Side-chain choices for a minibinder against enterobactin synthase component D

A surface that mixes charged and nonpolar groups poses a chemical problem: a binder must cover the greasy parts without stripping water from charges that it cannot pair. The site considered here, on enterobactin synthase component D from Paracoccaceae, is such a surface. All structures and outcomes below were computed, so the rankings reflect predictions and not measured binding.

Target sequence: MTNLAALLTAARALATGGPTIAWAATYPTQNAPLWPGESISATPKRALEFAAGRAAARMAMAALNIAPTAIPHGDDRAPIWPPGLNGSITHSATACLAALTRAPTLIGIDLEPATPLDPDLWPIILSPSERSALGPNAALQAKLIFSAKEATYKAQYPRSQTLLDYMAMEITLGPQTFTARFTLDVPGFPKNTQLTGHHTHSQNHVLTLVTA

Starting 71-residue minibinder: MIPPKETFTDAEVREVGRDFAVYMAENEGTPRLLLWRFYKGITAKALPEEAERIKAAVYQAVRDNHDDGLF

Predicted complex (target, then binder):
């Protein structure tokens, strides 16, 4: 069982000195209610995850002194955040996590099991440059690059409205940080624009965060 | 499941969305990872404009299932 308090402690330590971020977590199996305007057509498991993620996001709203609201989908199925807020929701088999910040700051988060990235996925996810830069524990570093790309994708989407391939960005890992560089022109993010991210390990998970 | 080809009929493109929805139900991973894995498999031999047709159909299948894992 994932310890949500420990996970949140690790999350809150990310990007100290950056923008204010409110974090909250729920279990993906908890029976949280959907609010009016929230709907999902999915398996029972995914419906519970969806509702648990929205519940975490509402807890994070309260932490920012924002009255909790429904978080419906737009026409593109992206979450519609309350005016003045941006946010990101992620989940694993054992935890849902939401991070909210004040607009205009863009935010993306990703939570993955801290397990090696399947080698069959390396050609899909990693550029040749990223593969050659892997250090010791390469398959776990590959998982971290994957998570960094997911967080970066989520952060860029509200501005660009673009569904990107994994090769649209290159990740350079540091000990607690990373940079994500766009390898092509993305609306609002010209080629070679870099975003800064942060990463941590907690509760057998990798957690990545991008703010822009 | 549609095999890799250079071009696809309109009927095949319409069926891709259903095939991907089945693939997502049967495989583990985030929707974006499963999307790209499925997409690259089926379009391995495809002409560029045909690959774009398939990508659009797969993305639509994700949206039709109200999956917010891409966001």
């Amino acid at each position: 069982m994932t310890n949500l308090a420990a996970l949140l402690t690790a999350a809150r330590a990310l990007a100290t000195g950056g923008p204010t971020i409110a974090w909250a977590a729920t279990y993906p199996t908890q029976n949280a209610p959907l609010w009016p305007g929230e709907s999902i057509s999915a398996t029972p498991k995914r419906a519970l995850e969806f509702a648990a993620g929205r519940a975490a996001a509402r807890m994070a709203m309260a932490a920012l002194n924002i009255a909790p609201t429904a978080i419906p989908h737009g026409d593109d199925r992206a979450p519609i955040w309350p005016p003045g807020l941006n946010g990101s929701i992620t989940h694993s088999a054992t935890a849902c996590l939401a991070a909210l910040t004040r607009a205009p700051t863009l935010i993306g988060i990703d939570l993955e099991p801290a397990t090696p990235l399947d080698p069959d996925l390396w050609p899909i996810i990693l550029s040749p440059s990223e593969r050659s830069a892997l250090g010791p524990n390469a398959a776990l570093q590959a998982k971290l690059i994957f998570s960094a790309k997911e967080a970066t994708y989520k952060a860029q989407y509200p501005r660009s409205q673009t569904l990107l391939d994994y090769m649209a960005m290159e990740i350079t890992l540091g000990p607690q940080t990373f940079t994500a560089r766009f390898t092509l022109d993305v609306p609002g993010f010209p080629k070679n624009t870099q975003l800064t991210g942060h990463h941590t390990h907690s509760q057998n998970h990798v957690l990545t965060l991008v703010t822009a | 499941m549609i095999p890799p080809k250079e071009t696809f009929t309109d009927a095949e493109v319409r069926e891709v969305g259903r095939d991907f929805a089945v693939y997502m139900a049967e495989n583990e991973g985030t929707p974006r990872l499963l999307l790209w894995r499925f997409y690259k498999g089926i379009t391995a031999k495809a002409l560029p404009e045909e690959a774009e047709r398939i990508k659009a159909a797969v993305y639509q299948a994700v949206r039709d299932n109200h999956d917010d894992g891409l966001f």

In the starting model, the binder's second helix set R32, L33, W36, R37 and K40 against the target, with R32 forming a salt bridge to target E150. The third helix contributed Y59 and R63, and the loop after it added H66, D67, D68 and F71. Each change was made to the best design so far.

The first step, H66Q in the binder's terminal loop, left predicted affinity about the same. Histidine had rested against target R77 and hydrogen-bonded to it. Glutamine kept the packing and made a backbone hydrogen bond, apparently an even trade, and was not adopted.

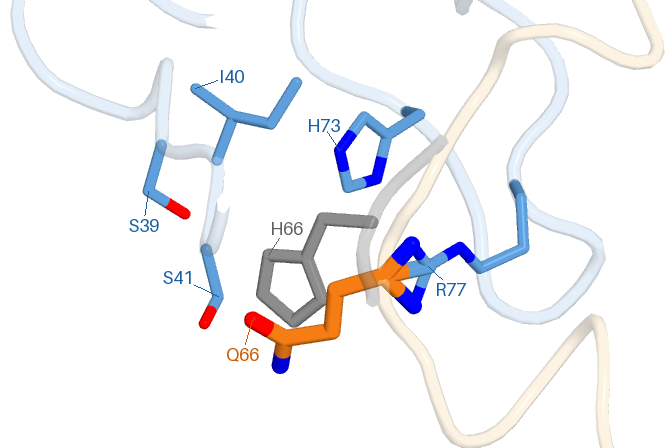
H66Q near target S41, H73 and R77, with the old side chain in gray, the new one in orange and target residues in blue. Throughout, dashed lines are the polar contacts of just the one model drawn; the description keeps to bonds found in a majority of the models.

L33F, in the second helix, was predicted to diminish binding. Leucine had fitted against target L121, I125 and F146, whereas the phenylalanine variant could not be placed reliably. The ring may have been too bulky for this nonpolar patch.

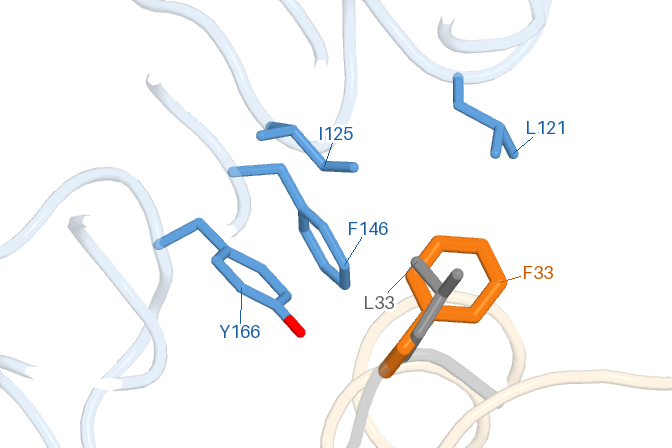
L33F beside target L121, I125, F146 and Y166.

With N65Y in the third helix, the design ranked about level. Asparagine had only grazed target S41. Tyrosine brought a backbone hydrogen bond to target R77, but no evident benefit followed.

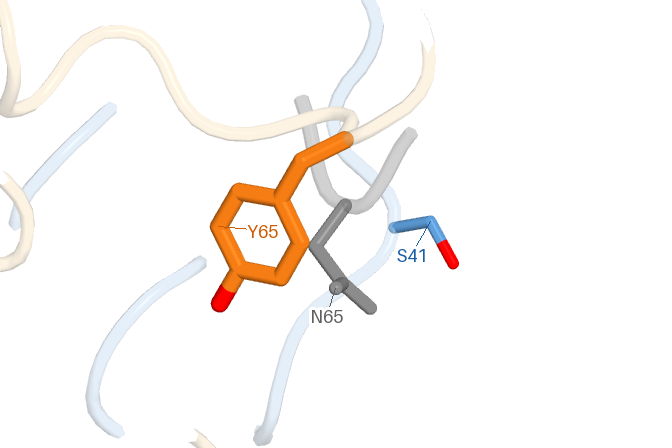
N65Y beside target S41.

P31K, in the second helix, made little difference by the score. Neither proline nor lysine held a lasting contact with the target, which probably explains why the added charge was tolerated.

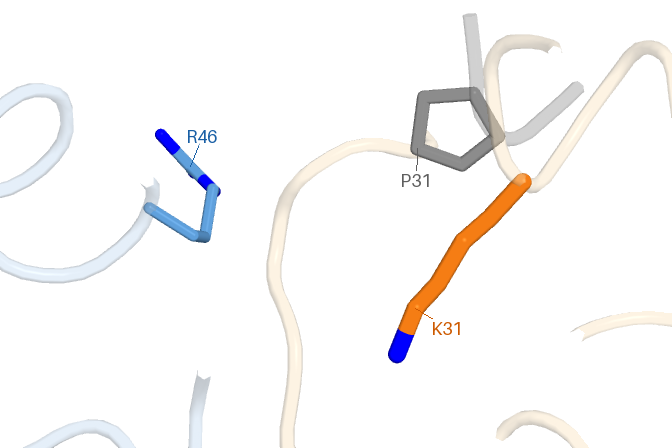
P31K with target R46.

The neighboring loop change T30G also left the ranking much as it was. Threonine had brushed target E112, F146, E150 and Y166, and glycine gave up these seemingly marginal contacts.

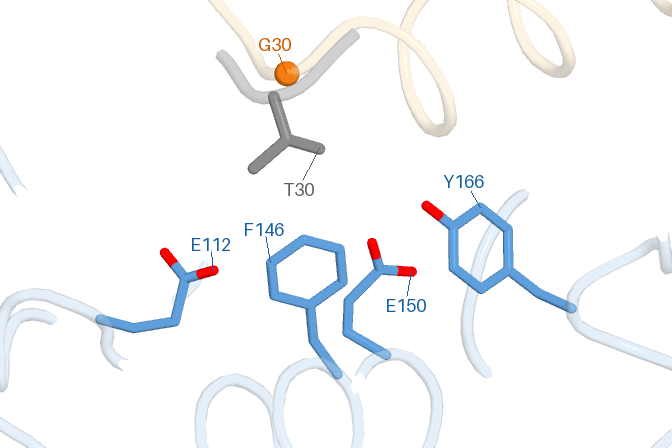
T30G near target E112, F146, E150 and Y166.

F71I, at the binder's C terminus, was expected to bind about equally well. Phenylalanine had touched target D76, R77, A78, Y157 and L163. Isoleucine reached only A78 and Y157, suggesting that a smaller nonpolar group could suffice. The starting design remained the best so far.

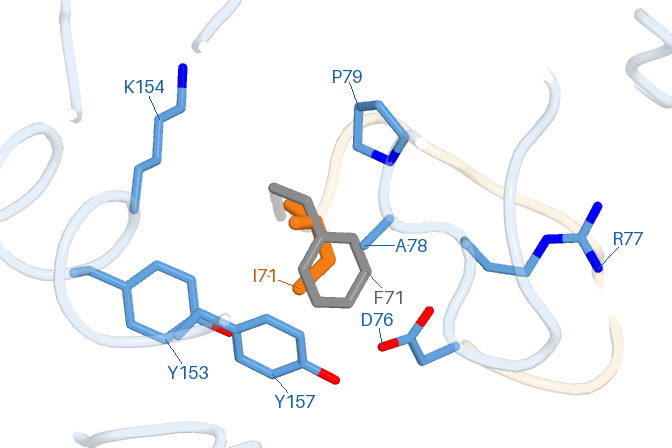
F71I among target D76, R77, A78 and Y157.

L33V was predicted to boost binding and was carried forward. Valine lost leucine's contacts with target L121 and I125, but kept target F146 and lay against target Y166, preserving the backbone hydrogen bond to it. Binder T30 also settled against F146. Together with the phenylalanine result, this suggests that a compact side chain let the helix seat more comfortably.

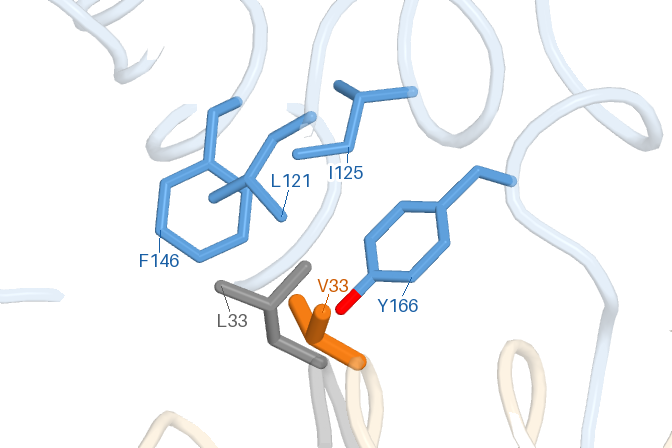
L33V beside target L121, I125, F146 and Y166.

W36I, one helical turn along, ranked lower. Tryptophan had spread across target L163, L164, D165 and Y166 and hydrogen-bonded to the L164 backbone. Isoleucine touched only D165 and Y166. Its smaller surface and lack of a side-chain donor probably accounted for the loss.

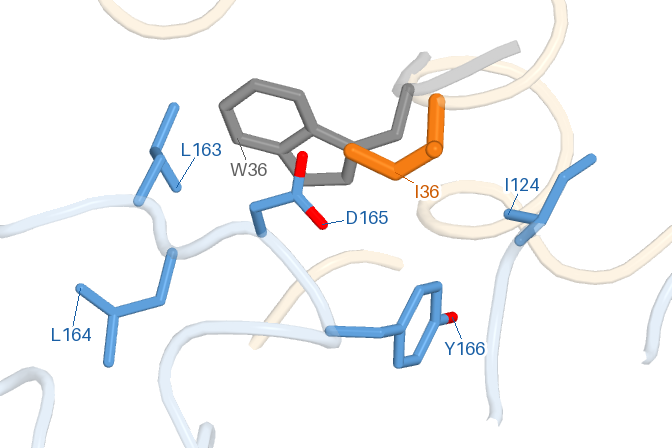
W36I near target L163, L164, D165 and Y166.

With R63E in the third helix, predicted affinity fell sharply. Arginine had lain against target D76, and the glutamate variant gave no trustworthy bound arrangement. Repulsion from target D75 and D76 is a plausible cause.

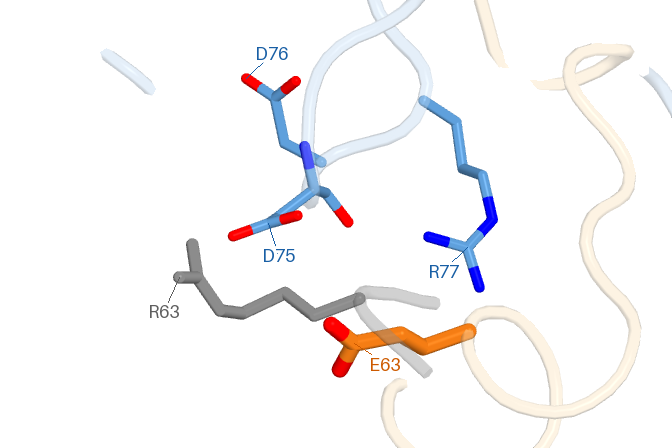
R63E beside target D75, D76 and R77.

D67P, in the terminal loop, was superior by the score and joined L33V in the best design so far. Aspartate's salt bridge to target R46 gave way to proline packing against target I40, while binder H66 met target R46 and binder R63 met target R77. An exposed salt bridge often contributes little because water competes for both charges. Proline may have repaid that loss by adding nonpolar contact and stiffening the loop.

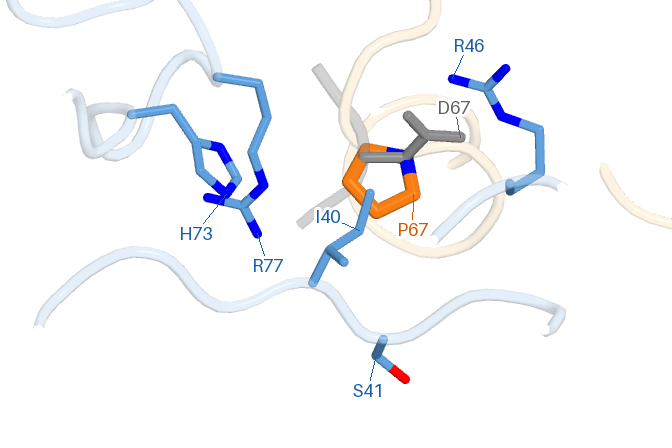
D67P near target I40, R46, H73 and R77.

Y59Q, in the third helix, was expected to give a much weaker binder. The tyrosine ring had leaned on target L163, which glutamine scarcely reached. The contacts just gained by binder R63 and H66 also disappeared, so the ring may have helped to position this whole stretch.

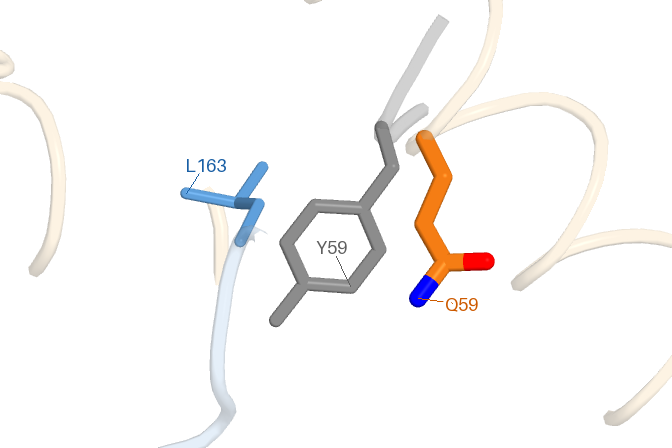
Y59Q beside target L163, with the old binder laid onto the new pose.

K40G, in the second helix, ranked far lower. Lysine had formed a salt bridge with target D165, and glycine made no persistent contact. Losing the charge pair probably mattered, although glycine also tends to destabilize helices, and this step could not separate the two effects.

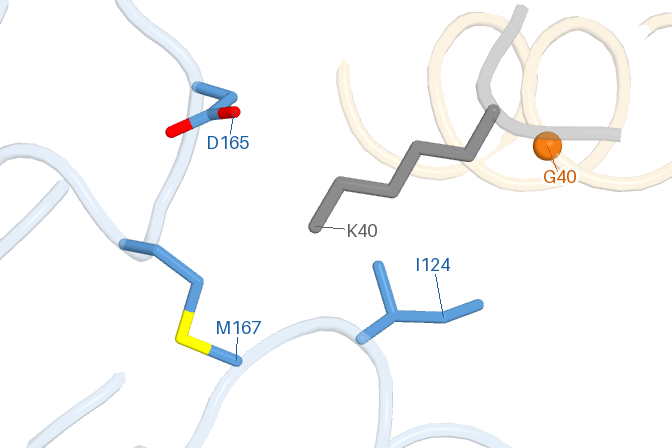
K40G near target I124, D165 and M167.

W36R was predicted to diminish binding greatly. Arginine abandoned tryptophan's packing along target L164 to Y166, touching target I124 and pairing with D165 instead. Binder R37 gained salt bridges to target D118 and D120, but binder K40 lost its own to D165. The new charge pairs apparently could not replace a broad aromatic surface.

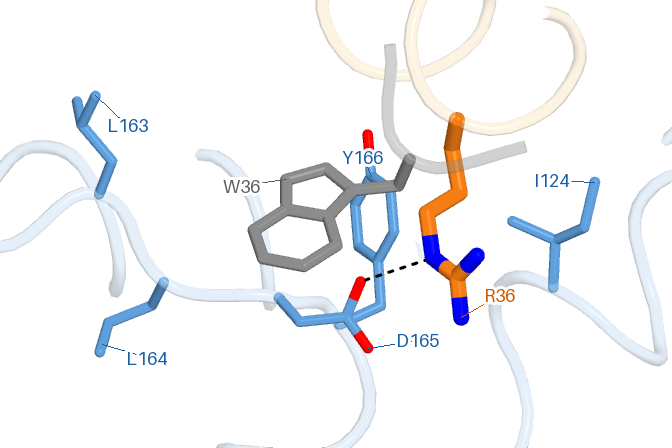
W36R near target I124, L164, D165 and Y166.

F71Y was inferior by the score. Phenylalanine had by then been contacting target R77, A78, Y153 and Y157. Tyrosine kept A78 and Y157 and added target P79, but lost the others. Since isoleucine had been tolerated with reduced contact in an earlier design, the cost may have come from accommodating the polar hydroxyl.

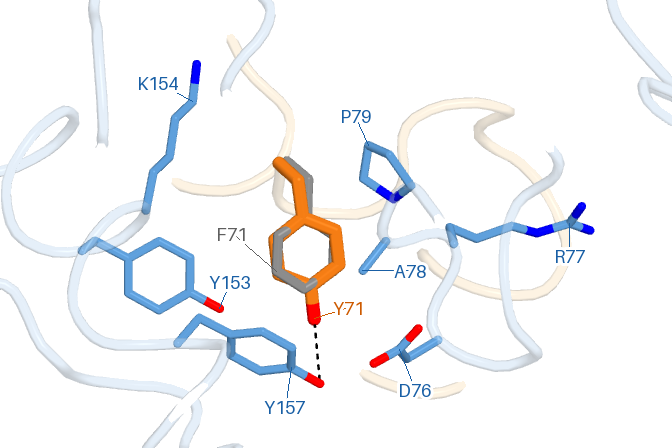
F71Y among target R77, A78, P79, Y153 and Y157.

After L70F, next door in the loop, predicted affinity held roughly steady. Leucine had made a backbone hydrogen bond to target Y153, whereas phenylalanine lay against target Y153 and L163. The extra packing brought no clear advantage, and leucine stayed.

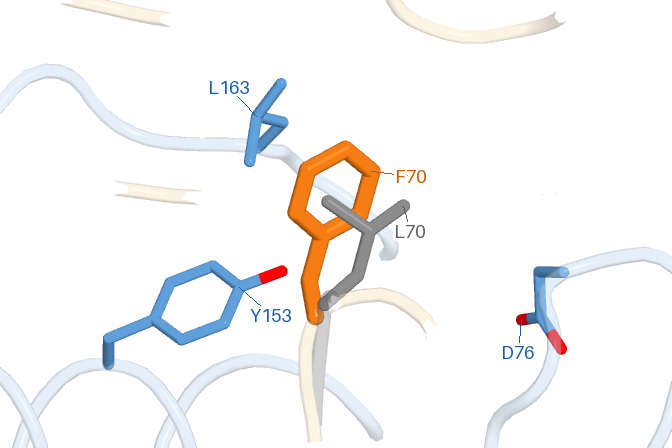
L70F near target D76, Y153 and L163.

Y59R lowered predicted affinity steeply. Arginine left target L163 and only skimmed target Q161, and binder R63 and H66 again lost their packing against target R77 and R46. Like glutamine, this flexible polar residue seemed a poor substitute for a ring against leucine.

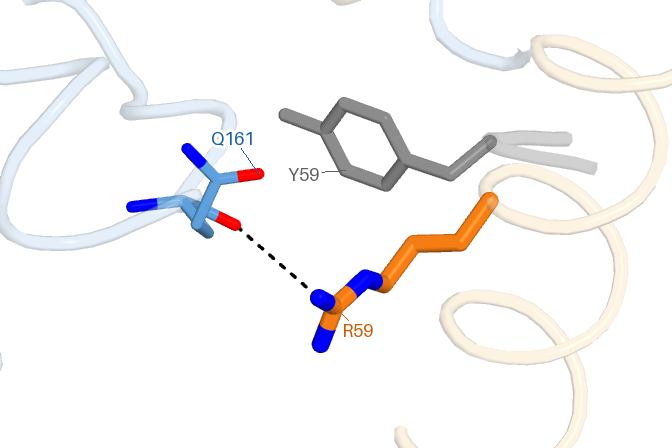
Y59R near target Q161, with the old binder laid onto the new pose.

R63L ranked far higher and was kept. Leucine lay against target D76 and R77 and retained the backbone hydrogen bond to R77, just as arginine had, so the local contacts do not explain the gain. Elsewhere, binder V33 regained its backbone hydrogen bond to target Y166, and binder W36 regained contact with target L163 and its bond to the L164 backbone. A shorter, uncharged side chain may have let both helices seat better without the repulsion suspected for glutamate.

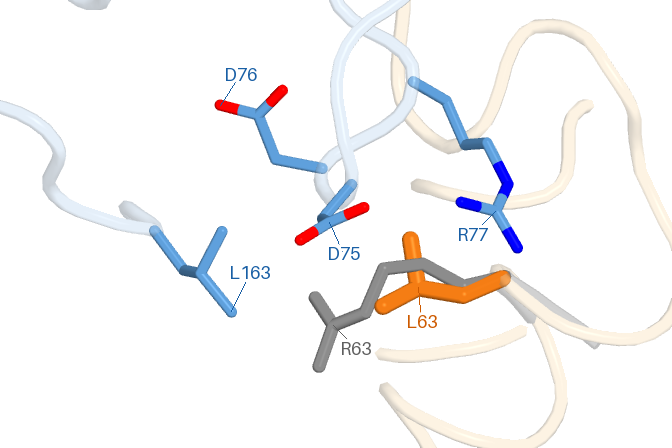
R63L beside target D75, D76, R77 and L163.

The best design overall combined L33V, D67P and R63L. It ranked far higher than the start, and its interface was predicted with confidence.

Final sequence: MIPPKETFTDAEVREVGRDFAVYMAENEGTPRVLLWRFYKGITAKALPEEAERIKAAVYQAVLDNHPDGLF

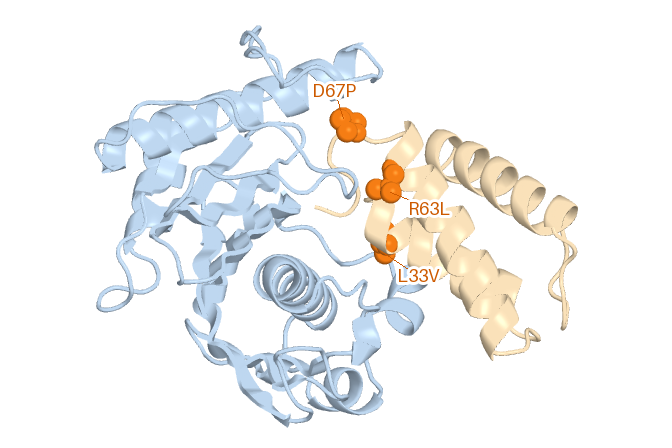
The whole final complex, with the target in pale blue, the binder in pale orange and the side chains changed by L33V, D67P and R63L as orange spheres.

On the binder's second helix, the predictions favor a compact nonpolar valine at 33 against target F146 and Y166, tryptophan at 36 across target L163 to Y166, and lysine at 40 paired with target D165. Binder R32 also bridged to target E150 in the final model, though it was never varied. On the third helix, they favor tyrosine at 59 against target L163 and leucine at 63 against target D76 and R77. In the terminal loop, they favor proline at 67 near target I40 and a side chain without a polar tip at 71. Binder positions 30, 31, 65, 66 and 70 each tolerated the one alternative tried.

The predictions disfavor a bulky ring at 33, a smaller or charged residue at 36, glycine at 40, flexible polar residues at 59, an acid at 63 and tyrosine at 71. On the whole, they favor nonpolar side chains sized to their patches, supported by well-placed charge pairs such as the one to target D165.